A binder for this site on the DnaA helix-turn-helix domain from Chitinophagaceae faces a mixed chemical problem. Arginines and lysines lie beside tyrosines and small polar residues, so it must accommodate charge, cover aromatic surface and satisfy hydrogen bonds within one patch.

Target sequence: MPKNQSRVNTISPVYREMIEKVTDATCQYFSVTKDQLTSEYKLSNARHLCFYIIMENAKGVYDYDIGKFFNRKRTAVQYGIGCVSAHVNIYRQTLGDLNAIVGIANTFEKKYEWHLQPISIQR

Starting design, a 66-residue minibinder: ETMSEEELKEHFEFFKQFMKKLKEEGDDDSEDVKEIKYRTKQILLKFGKNPELLKFLLAEIDEVEE

The two are predicted to dock like this:
């Protein structure tokens, strides 16, 4: 029963650290706690930005893996990523928020070697 | 930055497609539905300019069945 039996433990340590640091960076950027970010339905914008960064960088992580980490169903994760994808090409604030979070996450001390790529859009 | 009336309606259709997908996949947890409805409303409020269309779409979001 991998869905909730071992919350985020099925993900490799490298990707788990990446997810944790992106989550921490999102919390820092929006001045919220991790418990708030993971549970508060009204923080969906912040949470969806977090999902998007993870999906862009953690190639071995699926939307249902992210869902387990945030206690969300995969379709809700897909919805969030879709919203950000639609906005990133239109709304400058969305791109700015994504890259601010990426920048913060890359500054954190890390146990494993990884680096998040800045978000860019196709013209 | 704003959405045209066509773009607002397209986003509402995107929302309906995902609500249908939630139902079909058995992913229609009440908390996830609440979150998706909330987020869709916030997007329409941020980008919508036409008060009558906006009022209509916000009400329609609440009427969408799980």
């Amino acid at each position: 029963m991998p869905k909730n039996q071992s919350r985020v433990n099925t993900i490799s340590p490298v990707y788990r650290e990446m997810i944790e640091k992106v989550t921490d960076a999102t919390c820092q950027y929006f001045s919220v706690t991790k418990d708030q970010l993971t549970s508060e339905y009204k923080l969906s914008n912040a949470r969806h930005l977090c999902f998007y960064i993870i999906m862009e960088n953690a190639k071995g992580v699926y939307d249902y893996d992210i869902g387990k980490f945030f206690n969300r169903k995969r379709t809700a994760v897909q919805y969030g990523i879709g919203c950000v994808s639609a906005h990133v090409n239109i709304y400058r604030q969305t791109l700015g928020d994504l890259n601010a979070i990426v920048g913060i996450a890359n500054t954190f001390e890390k146990k494993y070697e990884w680096h998040l790529q800045p978000i860019s859009i196709q013209r | 930055e704003t959405m045209s009336e066509e773009e607002l309606k397209e986003h509402f259709e995107f929302f309906k497609q995902f609500m249908k997908k939630l139902k079909e996949e058995g992913d229609d947890d009440s908390e996830d539905v609440k979150e998706i409805k909330y987020r869709t409303k916030q997007i329409l409020l941020k980008f919508g300019k036409n008060p009558e269309l906006l009022k209509f779409l916000l009400a329609e979001i609440d009427e969408v069945e799980e």

All structures and binding changes were computed by prediction, and none was measured. Each round edited the baseline, the best design up to that point.

## Round 1: I36D

Ile36, in the binder's second helix, packed against target Tyr79. For I36D, the predicted binding verdict was strongly unfavorable. No reliable complex emerged, probably because a carboxylate was a poor substitute for hydrocarbon against the ring.

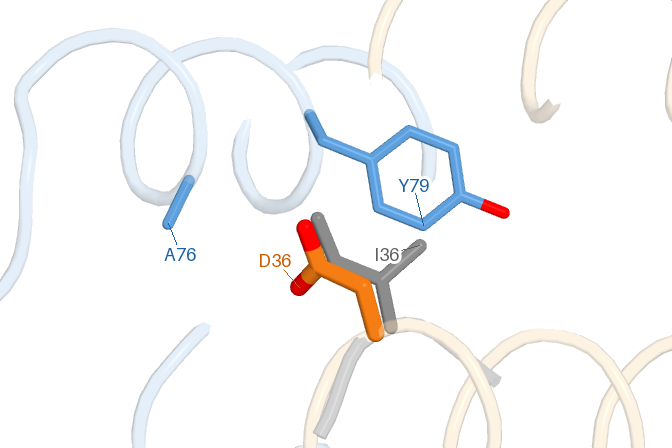
I36D near target Ala76 and Tyr79, with the old side chain gray, the new one orange and target residues blue. Here and below, any dashes link polar atoms that lie close in one sampled model; the text follows the consensus of the predictions, so the two can differ.

## Round 2: R39Y

Arg39, also in helix 2, touched target Ser44, Asn45, His48 and Tyr79 and hydrogen-bonded to Asn45. Compared with the baseline, R39Y produced tighter predicted binding and was carried forward. Tyrosine lacked the hydrogen bond but kept all four neighbors and added target Cys83, suggesting that a broad ring filled this space better.

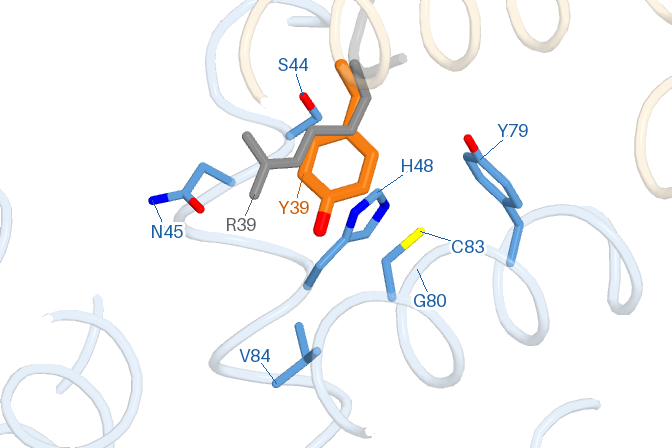
R39Y among target Ser44, Asn45, His48, Tyr79 and Cys83.

## Round 3: E35Y

Binder Glu35, in helix 2, formed salt bridges with target Arg47 and Arg72 and rested against Tyr41. With E35Y, predicted affinity fell far below the baseline. The binder found no dependable placement, plausibly because neutral tyrosine could not compensate the two arginines.

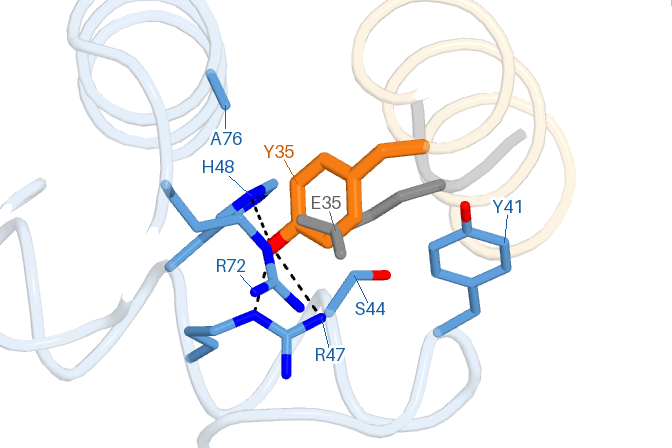
E35Y near target Tyr41, Arg47 and Arg72.

## Round 4: H11N/E35L

Binder His11, in helix 1, touched target Cys83, while Glu35 bridged the target's arginine pair. The H11N/E35L mutant looked like a large step backward in the predictions. Its pose was again uncertain. Loss of the acid was the likely cause, although H11N could have contributed.

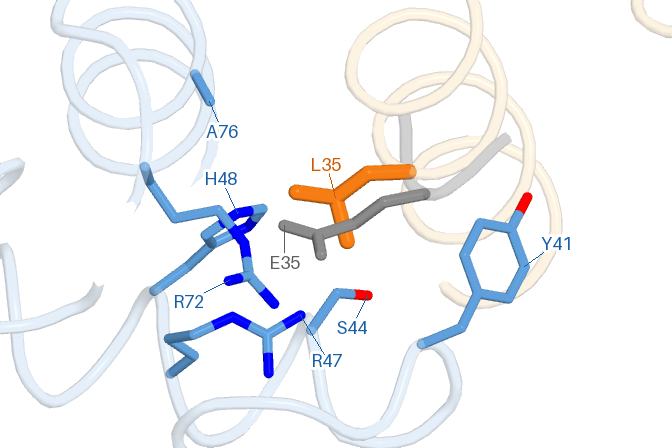
E35L near target Tyr41, Arg47 and Arg72.

## Round 5: E25K

Glu25, in binder helix 1, formed a salt bridge with target Arg74 and a hydrogen bond with Thr75. In the modelled complex, the E25K variant bound far less favorably than the baseline. Lysine only grazed target Thr75 and Gln78, and the reversed charge presumably turned attraction to Arg74 into repulsion.

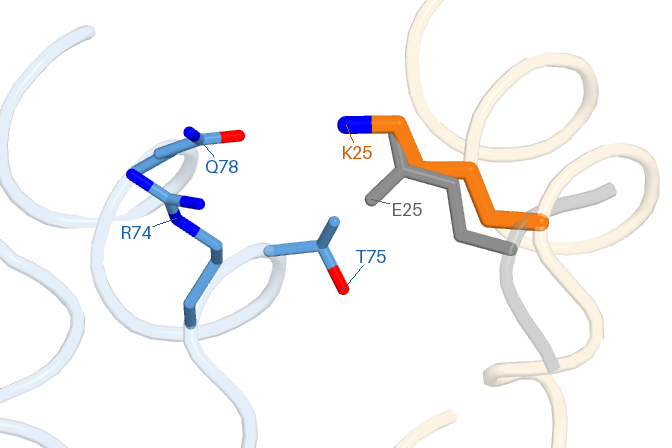
E25K beside target Arg74, Thr75 and Gln78.

## Round 6: Y39R/K46E

Binder Tyr39 lay among target Ser44, Asn45, His48, Tyr79 and Cys83, while binder Lys46 brushed Gln93. The predicted verdict on Y39R/K46E was unfavorable. Arg39 regained its hydrogen bond to Asn45, but binder positions 11, 14 and 39 all lost Cys83, and Glu46 had no stable partner. This fit round 2, though K46E's share was unresolved.

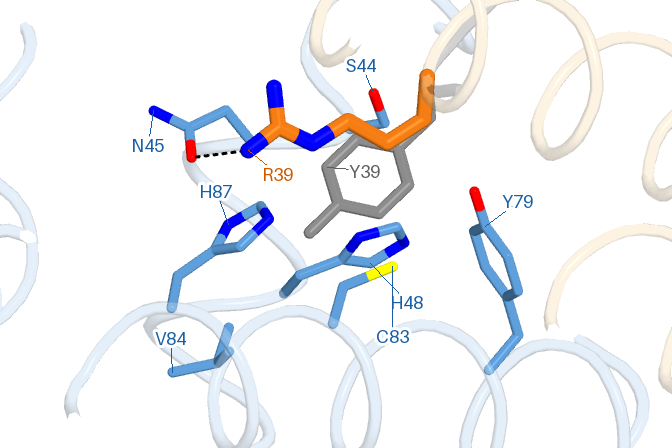
Y39R among target Asn45, His48, Tyr79 and Cys83.

## Round 7: F18Y/I43L

Phe18, in binder helix 1, covered target Thr75, Gln78 and Tyr79, and Ile43, in helix 2, touched Cys83 and His87. Together, F18Y/I43L produced looser predicted binding than the baseline. Leu43 kept both neighbors, whereas Tyr18 lost Thr75. The added hydroxyl may have fitted poorly, but neither edit was tested alone.

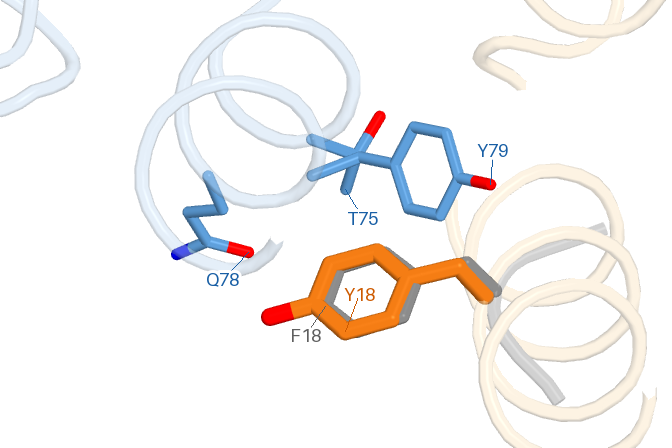
F18Y against target Thr75, Gln78 and Tyr79.

## Round 8: H11M/E35V

Binder His11 contacted target Cys83, and Glu35 engaged target Tyr41, Arg47 and Arg72. Relative to the baseline, H11M/E35V sharply lowered the computed affinity. Met11 retained Cys83 and Val35 retained Tyr41, but both salt bridges vanished, and binder Asp27 let go of target Thr75. The pattern again implicated the missing charge at position 35.

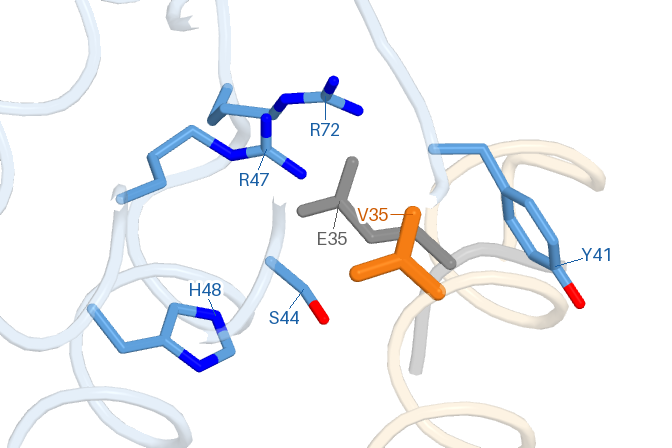
E35V near target Tyr41, Arg47 and Arg72.

## Round 9: T2K/Y39F

Thr2, in the binder's N-terminal loop, skimmed target Tyr91, while Tyr39 spanned target Ser44, Asn45, His48, Tyr79 and Cys83. As modelled, T2K/Y39F looked like a major setback. Lys2 remained peripheral, Phe39 lost Tyr79, and binder Ile43 lost Cys83. The hydroxyl may have helped seat the ring, although the extra positive charge near a basic target could also have hurt.

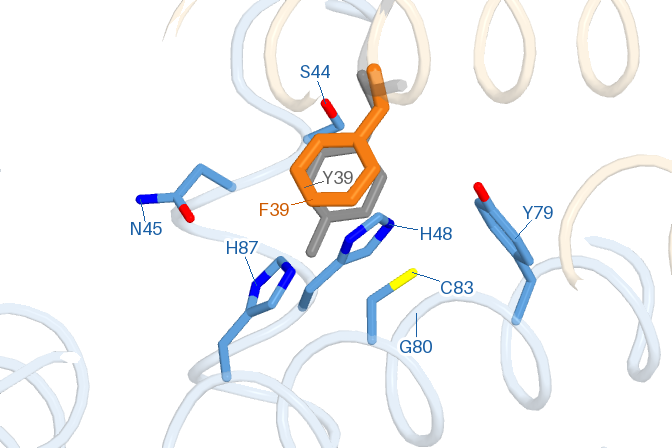
Y39F among target Ser44, Asn45, His48, Tyr79 and Cys83.

## Round 10: E7Q/F47E

Glu7, in binder helix 1, had no lasting target contact, and Phe47, in helix 2, leaned on target Tyr91. The E7Q/F47E variant was predicted to bind more favorably and became the baseline. Glu47 both touched and hydrogen-bonded to Tyr91, while binder Gln7 and Met3 reached target Ile90. Binder Asp29 and Asp32 engaged target Lys73, and Ile43 lost its contacts. The gain may have reflected this wider resettling, and neither edit could be credited alone.

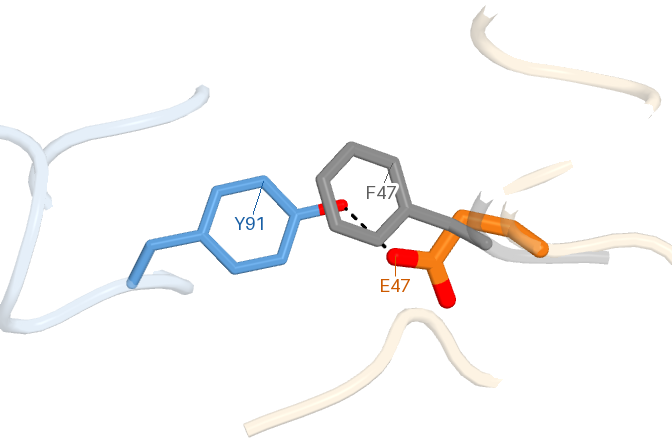
F47E beside target Tyr91, with the old binder laid onto the new pose.

## Round 11: L22M

Leu22, in binder helix 1, rested on target Thr75. For L22M, the computed verdict was favorable, and the edit was retained. Methionine made only faint contact with Thr75, so local packing did not explain the gain. Its flexibility may have allowed the new hydrogen bonds from binder Glu31 to target Tyr41 and from binder Tyr39 to target Asn45.

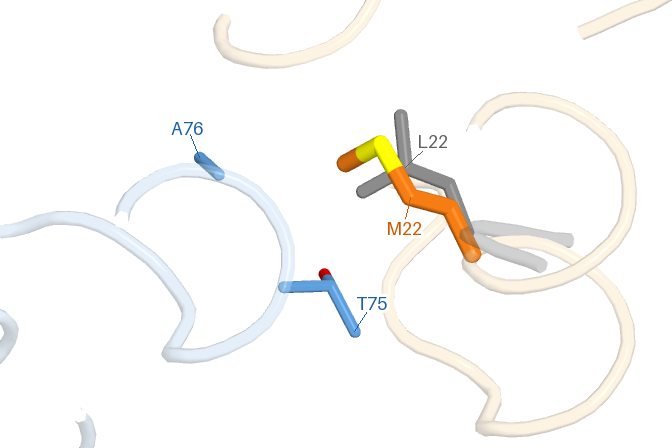
L22M near target Thr75 and Ala76.

## Round 12: D27E

Asp27, in the loop between the binder's first two helices, touched target Lys73 and Thr75 and hydrogen-bonded to Thr75. D27E gave predicted binding roughly equivalent to the baseline and was not kept. Glutamate added a salt bridge to target Arg74 and a hydrogen bond to the Thr75 backbone, but these brought no evident benefit.

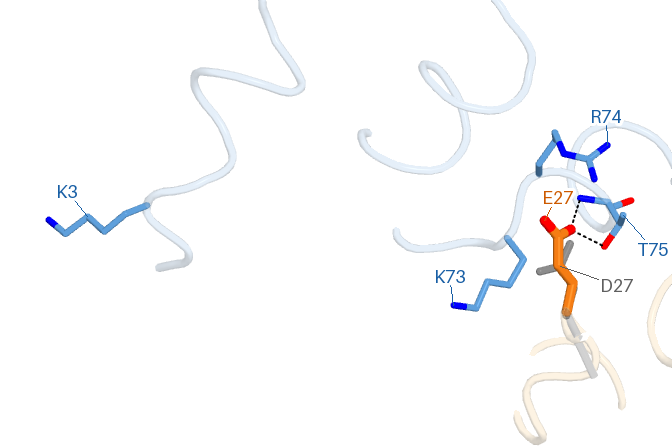
D27E near target Lys73, Arg74 and Thr75.

## Round 13: D27E/I36M

Binder Asp27 lay against target Lys73 and Thr75, and Ile36 against Ala76 and Tyr79. With D27E/I36M, predicted affinity was neither appreciably raised nor lowered, so the baseline stood. Glu27 now paired with Lys73, and Met36 kept both neighbors. Preserving an acid at 27 and a hydrophobic side chain at 36 apparently sufficed.

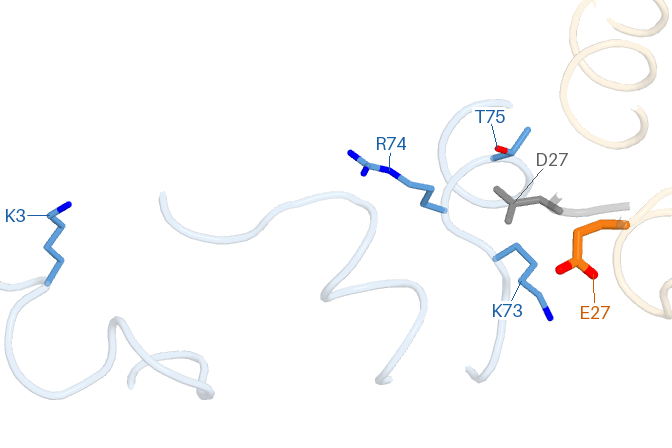
D27E beside target Lys73, Arg74 and Thr75.

## Round 14: F18M/E31K

Binder Phe18 touched target Gln78 and Tyr79, while Glu31, in helix 2, hydrogen-bonded to target Tyr41. The F18M/E31K mutant looked like an improvement in the predictions, and both edits were adopted. Met18 recovered the Thr75 contact lost in round 11, and Lys31 hydrogen-bonded to the backbone of target Asn71. Either methionine's adaptable shape or lysine's reach to a carbonyl could have been responsible.

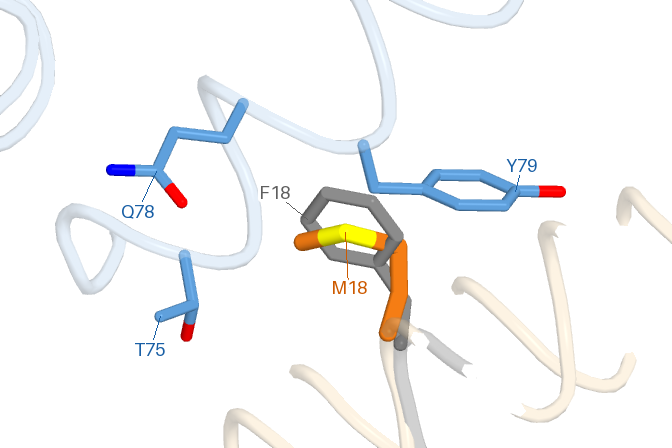
F18M against target Thr75, Gln78 and Tyr79.

## Round 15: E35D

Binder Glu35 still touched target Tyr41 and bridged Arg47 and Arg72. In the modelled complex, E35D bound less favorably than the baseline. Aspartate kept all three interactions, so the contacts alone did not account for the decline. The shorter acid may have reached the arginines with poorer geometry.

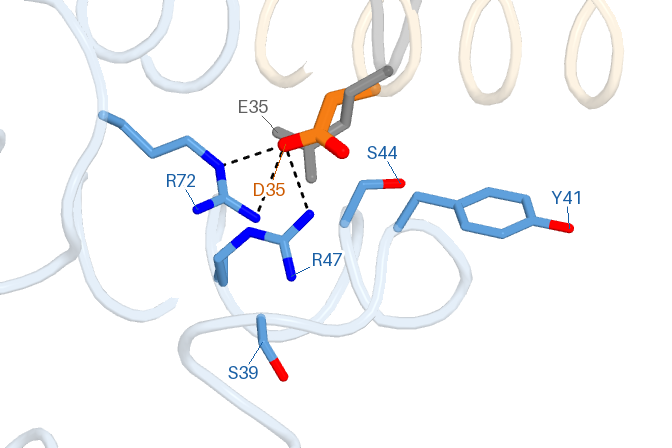
E35D near target Tyr41, Arg47 and Arg72.

## Round 16: K34R

Lys34, in binder helix 2, lay against target Tyr41. The predicted verdict on K34R was neutral, and lysine stayed. Arginine held no persistent target contact, suggesting that this position contributed little.

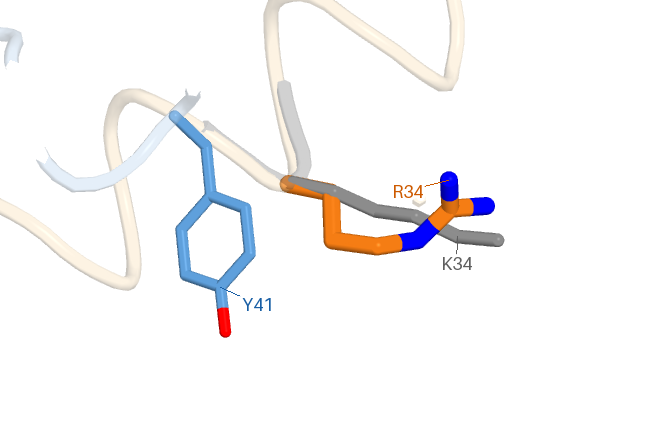
K34R beside target Tyr41.

## The final design

The best design came from round 14 and carried E7Q/F18M/L22M/E31K/R39Y/F47E. It had a confidently modelled interface and was predicted to bind far better than the start.

Final sequence: ETMSEEQLKEHFEFFKQMMKKMKEEGDDDSKDVKEIKYYTKQILLKEGKNPELLKFLLAEIDEVEE

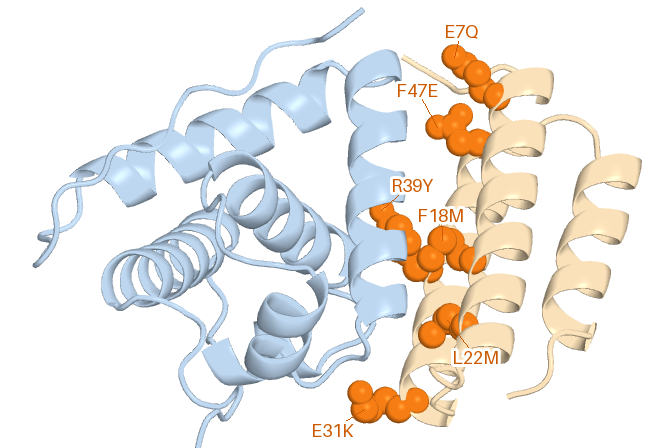
The final complex, with the target pale blue, the binder pale orange and side chains that differ from the start as orange spheres.

## What the target wants

The predictions favored acids facing the target's arginines: glutamate at binder position 35 for Arg47 and Arg72, and at 25 for Arg74. Either acid served at binder position 27, near target Lys73 and Thr75.

Around target Tyr79, they favored tyrosine at binder position 39 and a hydrophobic residue at 36, with binder Phe14 and Met18 covering the ring and Met22 beside target Thr75. Binder Gln7, Lys31 and Glu47 extended the interface to target Ile90, Asn71 and Tyr91, respectively, although these three and Met18 were supported only by paired edits.

The predictions argued most strongly against removing the charge at binder position 35, reversing it at 25 or placing an acid at 36. Shortening Glu35 was also disfavored, as were the variants that replaced Tyr39 with arginine or phenylalanine.